# Substitutions in a nanobody modelled against Naegleria enhancer of rudimentary homolog

The starting design is a nanobody (VHH) of 126 residues, set against the enhancer of rudimentary homolog from Naegleria. Every structure and binding effect described here is computed, and none has been measured.

Target sequence: MSKGHSILLVQFEKSAQSRTYFDYESVSEMADGVCKLFERSLKKINSSKSKVQYSVADLHDWIDRLTDITCLTFKDAAYIPHDRDWIKKTVYNHLKKTVEKANKSNNNNN

Starting design: QVQLVESGGGPVEAGGSLRLSCAASGRDASFYNYAWFRQAPGKEREFLSVLRWTTGTTSIADSVKGRFTMSRDPAKITVYLQMNGLKPEDTAVYYCAAIAFFRFSDSPRPSDMNDWGQGTQVTVSS

The predicted pose of the binder on its target:
């Protein structure tokens, strides 16, 4: 298993039938995956609107509303568990980097 | 989308108390915040209180501050409106409403709500 391989364990609702997992090749891909799950949830809840604006506070609020969430990252021949707070911080840092890249790209295209 | 069922309304004498309940159900019910509104005959719906589901934090309209309190039962998706010192002017249909968690406001408008309950009648006699 490659370094940084990540398994995201999620329970969306109170029912155990909402348990699932996602695997990613890196922590960065896992963070992007969480953002995509969040955006899908926003669209489902707000189905009558085509565009949804959100803040990091909204993303963190959404993560807090999940019944359970854990990330396992592969390091040194073992998977290391990370809790909800680690995931919130990791996704925040991912979003910050994504915004910084987008701003630099827009400036170059002008 | 959530289904909302209010209960606990009815007749009450002035100065009395009532506790309204609103049970929320549906797959996504935990992804909403909840509010109470009321509508007296011939009047517009009036905001009373909103509760942020994750923290239980509430905001309450000035017109009922000190008399009305909103709360929740986190074990089930249920919110309450405790009404004390009731006056004849409080006579109205009381509505529970749900607003998507990312559209939270301390004083949401009726047009901001995603889903409404059927309402429960409160009648305060003098």
């Amino acid at each position: 298993m490659s370094k940084g391989h990540s398994i995201l364990l999620v329970q969306f609702e109170k029912s155990a039938q909402s348990r699932t997992y996602f695997d990613y090749e890196s922590v960065s891909e896992m963070a992007d995956g969480v953002c995509k799950l969040f955006e899908r949830s926003l669209k489902k809840i707000n189905s009558s609107k085509s565009k949804v604006q959100y803040s990091v506070a909204d993303l963190h609020d959404w993560i807090d509303r999940l019944t359970d969430i854990t990330c396992l990252t592969f390091k040194d021949a073992a998977y290391i568990p990370h809790d909800r707070d680690w995931i919130k911080k990791t996704v925040y840092n991912h979003l910050k980097k994504t915004v910084e890249k987008a701003n630099k790209s827009n400036n170059n295209n002008n | 989308q959530v289904q909302l069922v209010e209960s606990g309304g009815g007749p009450v004498e002035a100065g009395g108390s009532l506790r309204l309940s609103c049970a929320a159900s549906g797959r996504d019910a935990s992804f909403y915040n909840y509010a109470w509104f009321r509508q007296a005959p011939g009047k517009e719906r009036e905001f009373l209180s909103v509760l942020r589901w994750t923290t239980g934090t509430t905001s309450i309209a000035d017109s009922v501050k000190g008399r009305f309190t909103m709360s929740r039962d986190p074990a089930k998706i249920t919110v309450y409106l405790q009404m004390n010192g009731l006056k004849p002017e409080d006579t109205a249909v009381y509505y529970c409403a749900a607003i998507a968690f990312f559209r939270f406001s301390d004083s949401p408008r009726p047009s901001d709500m995603n889903d409404w309950g059927q309402g429960t009648q409160v009648t305060v006699s003098s």

Numbering runs sequentially along each chain and follows no antibody scheme. The binder's F31 and Y32 in CDR1 and F101 and F102 in CDR3 cover a helical patch of the target that includes L42, I45, D58, D61, W62 and R65. Around them, CDR1 makes polar contacts with the target's E13, K44 and R65, and R52 in CDR2 forms a salt bridge with the target's D61.

Each trial modifies the incumbent, the best design up to that point, and is judged against it. Substitutions always refer to the binder.

## Trial 1: S30D and R103Y

S30 in CDR1 hydrogen-bonds through its backbone to the target's R65, and R103 in CDR3 lies near the similarly charged target K49. Predicted affinity after S30D and R103Y is sharply reduced. The variant cannot be placed reliably on the target. Removing a possible repulsion is evidently not enough here, though either substitution could be responsible.

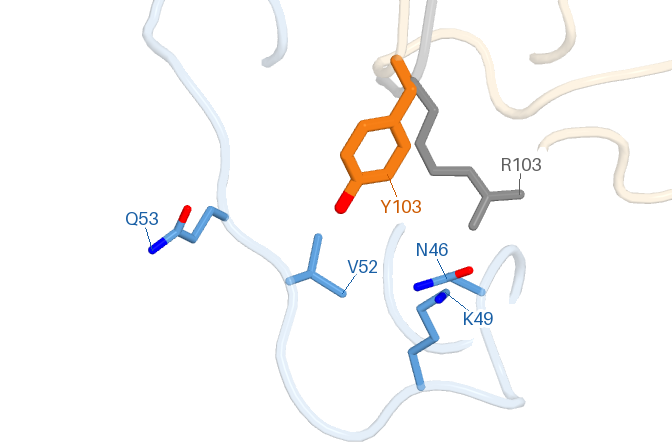
R103Y overlaid on the earlier pose near target N46, K49 and V52, with the old side chain gray, the new one orange and target residues blue. These views use one predicted model apiece and draw its polar contacts as dashes; the text goes by what most predictions agree on, which may be fewer bonds.

## Trial 2: Y32Q

Y32 in CDR1 rests against the target's I45, while its backbone bonds to R65. In the model, Y32Q appears highly detrimental to binding, and no dependable complex emerges. Glutamine could still make the backbone bond, so the likely loss is the ring, which covers isoleucine better than a flexible polar chain can.

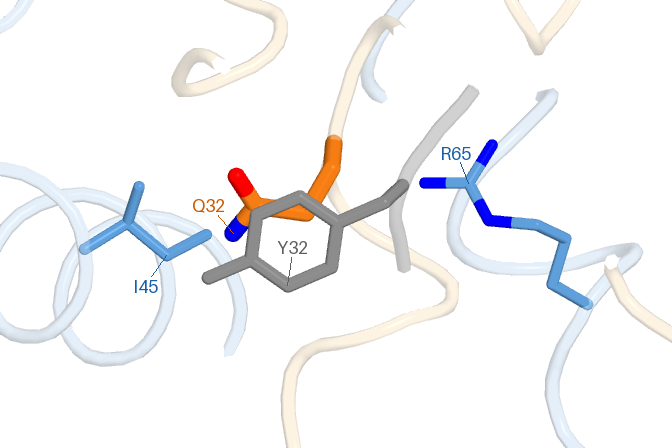
Y32Q beside target I45 and R65.

## Trial 3: F101M and F102R

In CDR3, F101 contacts the target's F38, L42, I45, D58, D61, W62 and R65, while F102 contacts L42, I45, N46, V52 and D58. For the binder carrying F101M and F102R, the computed association is strongly disfavored relative to the incumbent. Its position becomes uncertain. Losing two rings and bringing a charge onto a largely hydrophobic patch are both plausible causes.

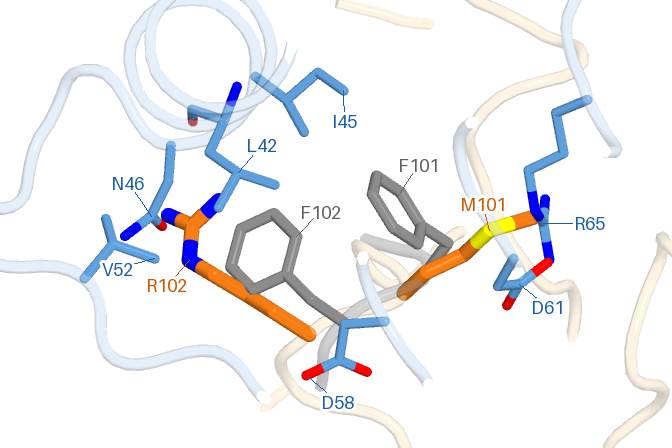
F101M and F102R overlaid on the earlier pose, with target L42, I45, V52 and D58.

## Trial 4: S30M, F101A and R103T

These replace S30, with its backbone bond to the target's R65, the widely contacting F101, and R103 near the target's K49. Predicted affinity falls steeply, leaving no trustworthy pose. Alanine would vacate most of the space the phenyl ring fills, making F101A the natural suspect, although it is not tested alone.

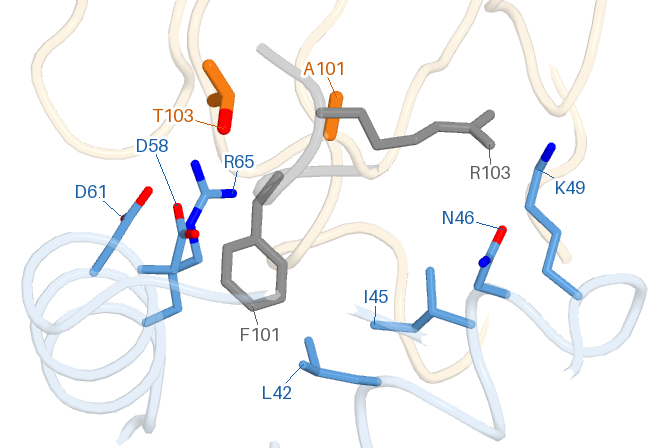
F101A and R103T overlaid on the earlier pose, with target L42, I45, K49 and R65.

## Trial 5: N33E

N33 in CDR1 hydrogen-bonds to the target's R65. N33E appears very damaging to predicted binding, and the binder no longer settles into a clear position. An acid beside arginine looks attractive, but glutamate is one carbon longer than asparagine and may not fit the available space.

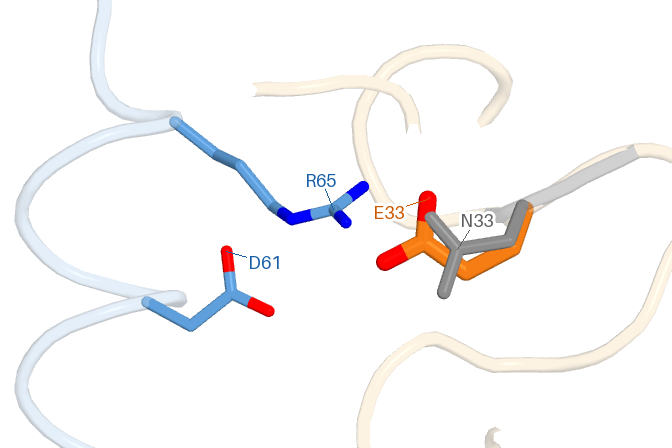
N33E overlaid on the earlier pose, near target D61 and R65.

## Trial 6: R27G and D28M

In CDR1, R27 lies against the target's E13 and forms a salt bridge with it. D28 makes a salt bridge to the target's K44 but also sits near the negative E13. With R27G and D28M, the modelled association is favored over the incumbent, and both are carried forward.

G27 only grazes E13, while M28 settles against I45. Hydrophobic contact and relief of the acid–acid repulsion may outweigh the two salt bridges, which often contribute little when exposed to water. The substitutions' separate effects are unknown.

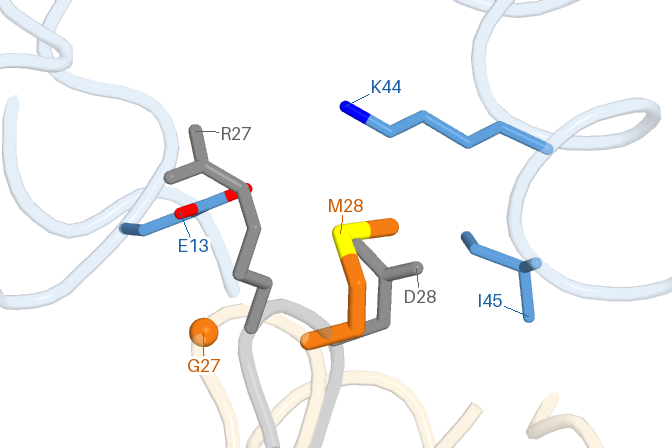
D28M and R27G with target E13, K44 and I45.

## Trial 7: T54S and M113E

T54 in CDR2 leans on the target's R65, and the backbone of M113 in CDR3 now bonds to the target's K49. Computed affinity after T54S and M113E is greatly reduced, with no well-defined complex. Serine lacks a methyl group that may support R65, and glutamate may disturb the shape of CDR3, but the contacts do not settle the cause.

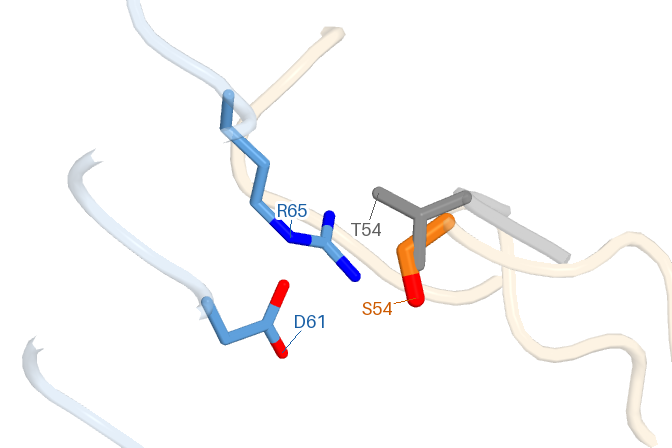
T54S overlaid on the earlier pose, near target D61 and R65.

## Trial 8: S30D, F101P and N114D

S30 still bonds to the target's R65, F101 sits among L42, I45 and W62, and N114 in CDR3 hydrogen-bonds to the target's N46. Together, S30D, F101P and N114D appear severely detrimental to predicted binding. No credible pose remains. Proline removes the aromatic ring and constrains the backbone, a plausible explanation, though the two new acids may also contribute.

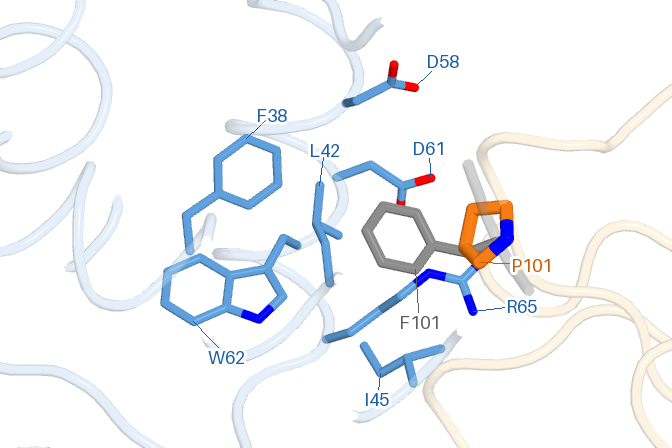
F101P overlaid on the earlier pose, with target L42, I45, W62 and R65.

## Trial 9: F31W

F31 in CDR1 nestles among the target's I45, W62, R65 and L66. For the binder carrying F31W, the predicted association is heavily disfavored. The tryptophan touches the target's F12, S41 and I45, but contact with W62, R65 and L66 is gone. The double ring is probably too bulky for the original niche.

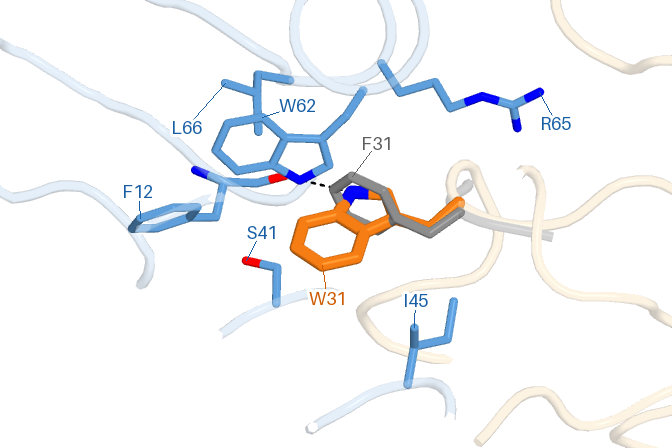
F31W with target F12, S41, I45, W62, R65 and L66.

## Trial 10: G27D and N114R

G27 just brushes the target's E13, and N114 bonds to the target's N46. Modelled affinity after G27D and N114R is much lower, and the binder's placement is unresolved. Each could introduce repulsion, the aspartate with E13 and the arginine with the nearby target K49.

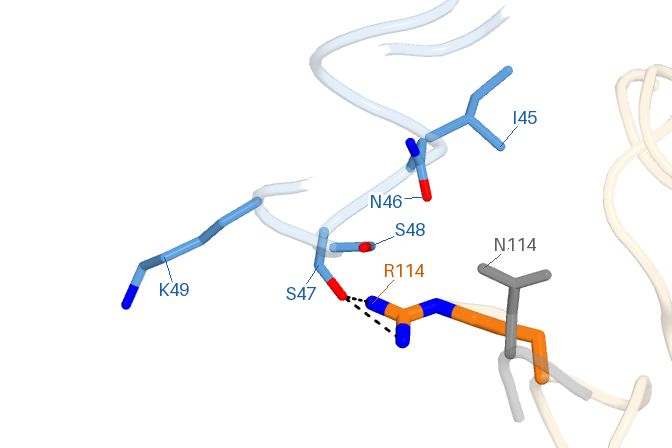
N114R near target N46, S48 and K49.

## Trial 11: Y32L and F102T

Y32 now hydrogen-bonds to the backbone of the target's I45, besides covering that residue and bonding to R65. F102 lies against the target's L42, I45 and V52, among others. Y32L with F102T appears highly unfavorable for computed binding, giving no reliable pose. Both smaller side chains probably leave I45 less covered, and leucine has no hydroxyl to offer its backbone.

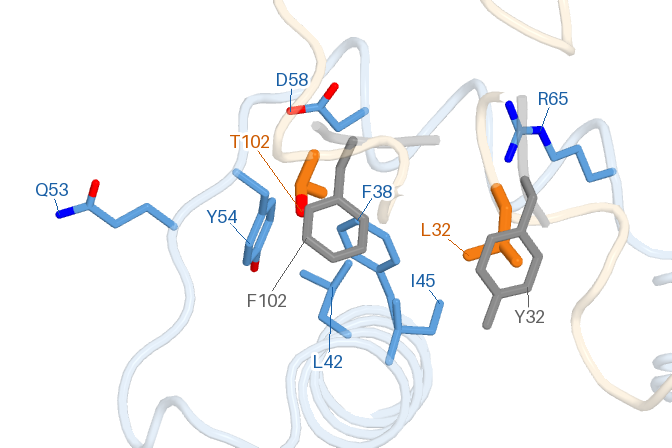
F102T and Y32L with target L42, I45, D58 and R65.

## Trial 12: Y32W, F101M and R103Q

Y32 and F101 both touch the target's I45 and R65, while R103 neighbors the target's K49. With Y32W, F101M and R103Q, the predicted association is far less favorable than the incumbent's, and its geometry is uncertain. Tryptophan and methionine keep hydrophobic character but change shape, which may matter here. None of the three is isolated.

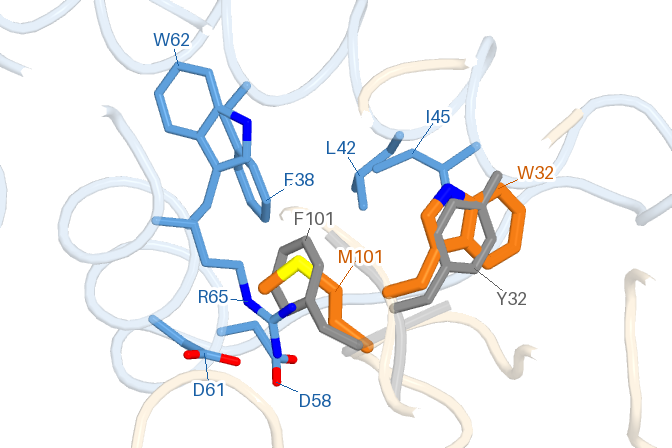
F101M and Y32W with target L42, I45, W62 and R65.

## Trial 13: F31L and N114R

F31 occupies its niche beside the target's W62 and L66, and N114 bonds to the target's N46. Expected affinity after F31L and N114R drops sharply, without a convincing pose. Leucine may fill the niche poorly, but N114R also featured in the loss in trial 10 and could account for both results.

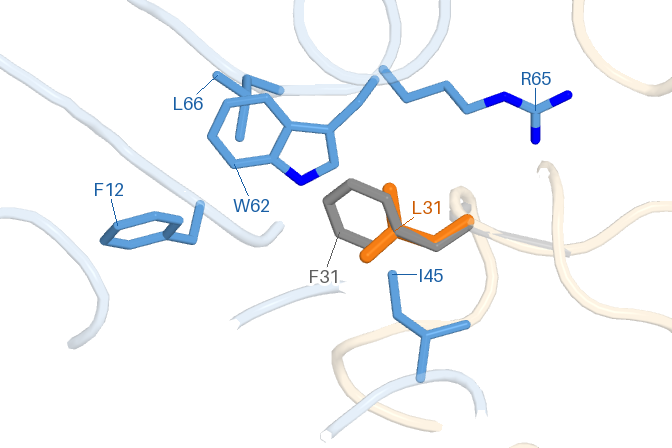
F31L overlaid on the earlier pose, with target I45, W62, R65 and L66.

## Trial 14: S30N, F31Y and T57S

S30 bonds to the target's R65, F31 contacts I45, W62, R65 and L66, and T57 in CDR2 has no persistent contact with the target. In the model, S30N, F31Y and T57S together appear beneficial to binding, and all three join the incumbent.

N30 keeps the backbone bond, and S57 still makes no lasting contact. Y31 gives up L66, retains the other three partners and gains a hydrogen bond to the backbone of the target's F12. That bond is a possible explanation, but this trial cannot assign the credit.

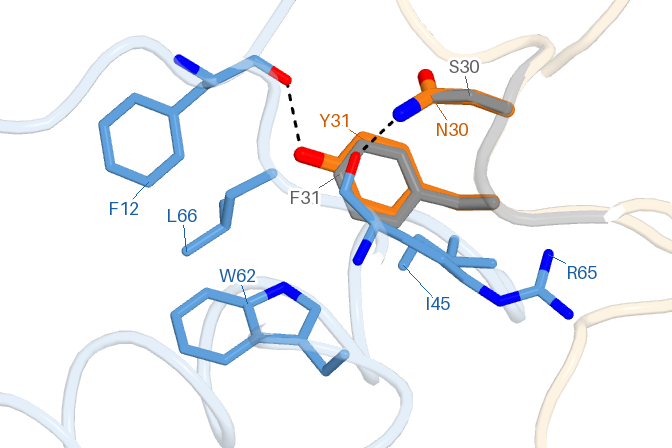
F31Y and S30N with target F12, I45, W62 and R65.

## Trial 15: G27R, M28D and Y32F

G27 skims the target's E13, M28 rests on K44 and I45, and Y32 engages I45 and R65. For the binder carrying G27R, M28D and Y32F, the computed association is strongly disfavored, and no clear pose is found. The first two undo trial 6, while the third removes the hydroxyl that likely bonds to the I45 backbone. Both losses may contribute.

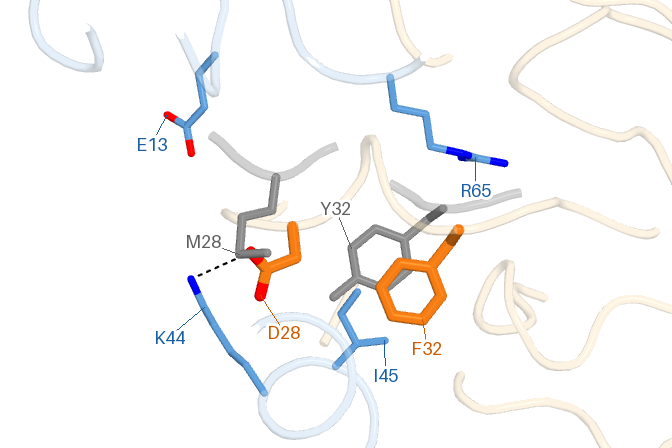
M28D and Y32F with target E13, K44, I45 and R65.

## Trial 16: N33D

N33 still hydrogen-bonds to the target's R65. Predicted affinity after N33D is improved, and the substitution is kept. The contact becomes a salt bridge, probably because aspartate adds a complementary charge while preserving asparagine's size. Glutamate's poor showing suggests that length matters too, although it was tried on an earlier incumbent.

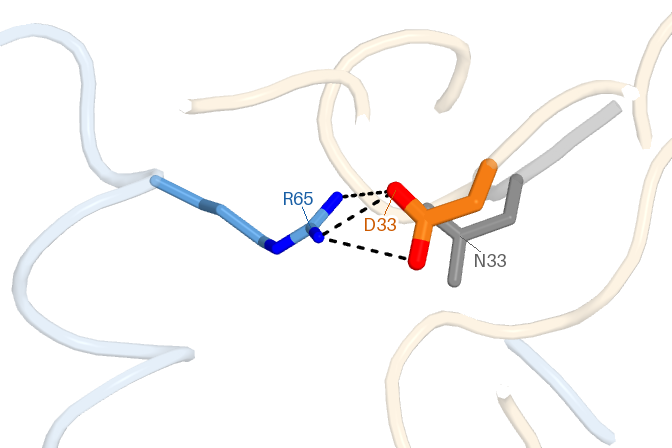
N33D beside target R65.

## Trial 17: N30L

N30 bonds through its backbone to the target's R65. N30L appears inconsequential for predicted binding, so the incumbent stays. Leucine preserves that bond and adds contact with the target's E13 and K14, and the binder's I77 also reaches K14. Meanwhile, F102 loses the target's D58 and N114 loses its bond to N46, so gains and losses may cancel.

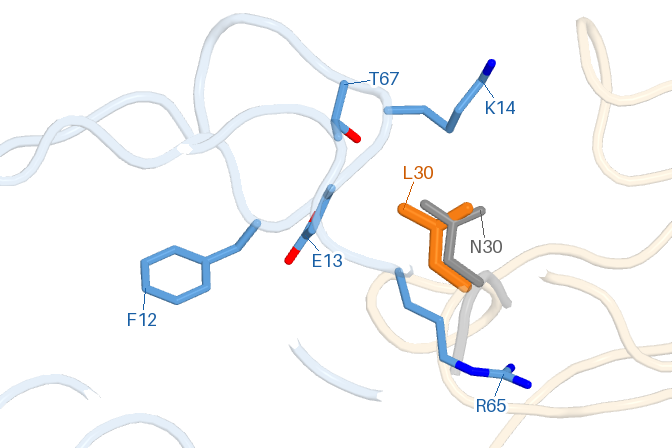
N30L with target F12, E13, K14 and R65.

## Trial 18: Y31F

Y31 bonds to the backbone of the target's F12 and contacts I45, W62 and R65. For the binder carrying Y31F, the modelled association is on par with the incumbent, which is retained. Phenylalanine regains the target's L66, and the binder's N30 picks up hydrogen bonds to the backbones of F12 and R65. The hydroxyl thus seems dispensable, perhaps because N30 compensates, which cautions against crediting trial 14 to F31Y alone.

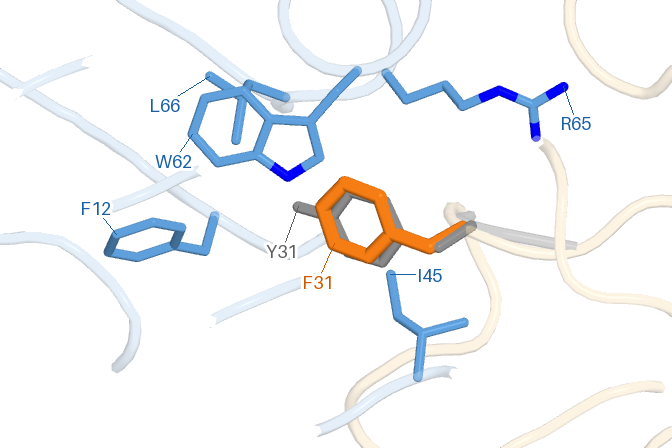
Y31F with target F12, I45, W62, R65 and L66.

## Trial 19: Y31M and D33Y

Y31 spans the target's F12, I45, W62 and R65, and D33 forms its salt bridge with R65. Predicted affinity after Y31M and D33Y is greatly reduced, and the complex cannot be modelled with confidence. The pair removes a ring at 31 and puts a bulky neutral residue in place of the short acid at 33. Either could explain the loss.

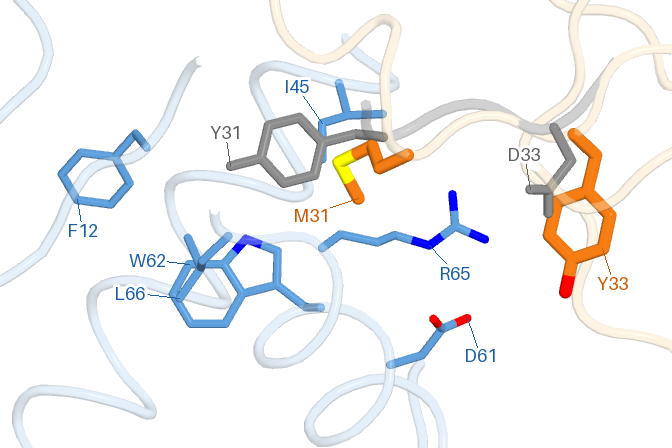
Y31M and D33Y overlaid on the earlier pose, with target F12, I45, W62 and R65.

## The final design

The best design is the one from trial 16, carrying R27G, D28M, S30N, F31Y, N33D and T57S. It is predicted to bind far better than the start, and its interface is modelled with confidence.

Final sequence: QVQLVESGGGPVEAGGSLRLSCAASGGMANYYDYAWFRQAPGKEREFLSVLRWTTGSTSIADSVKGRFTMSRDPAKITVYLQMNGLKPEDTAVYYCAAIAFFRFSDSPRPSDMNDWGQGTQVTVSS

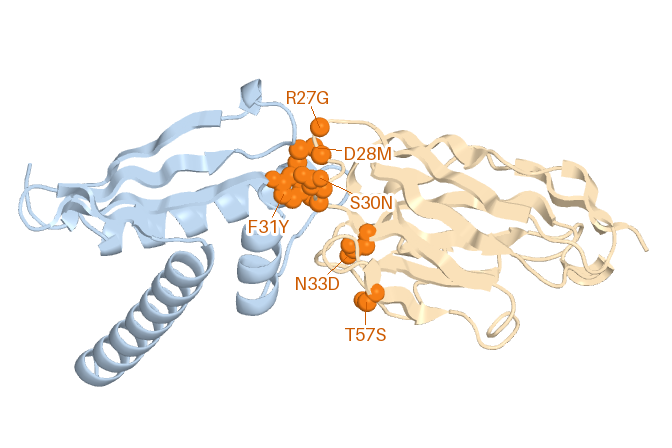
The whole final complex, with the target pale blue, the binder pale orange and side chains that differ from the start shown as orange spheres.

## What this target wants from a binder

The predictions favor aromatic cover of the target's helical patch around I45, supplied by binder positions 31, 32, 101 and 102. Position 31 accepts phenylalanine or tyrosine, at least beside N30, but not tryptophan. Position 32 is best left as tyrosine, and 101 and 102 as phenylalanine. Every variant replacing one of those three fares much worse, although only Y32Q is tested alone. Methionine at 28, introduced with glycine at 27, extends the hydrophobic cover and is preferred to the original charged pair.

The target's R65 is the polar hub, held by the binder's backbone at 30 and 32 and flanked by T54. The predictions favor the short acid aspartate at 33 to pair with it, and disfavor the longer glutamate. Position 30 tolerates both asparagine and leucine. The binder's R52 pairs with the target's D61 in both the starting and final designs, but is never varied.

Beyond stripping out rings or enlarging the one at 31, the changes to avoid are aspartate at 27 or 30, glutamate at 113, and either charge at 114, where asparagine bonds to the target's N46. Those charged residues appear only in combinations, so the predictions against them are less certain.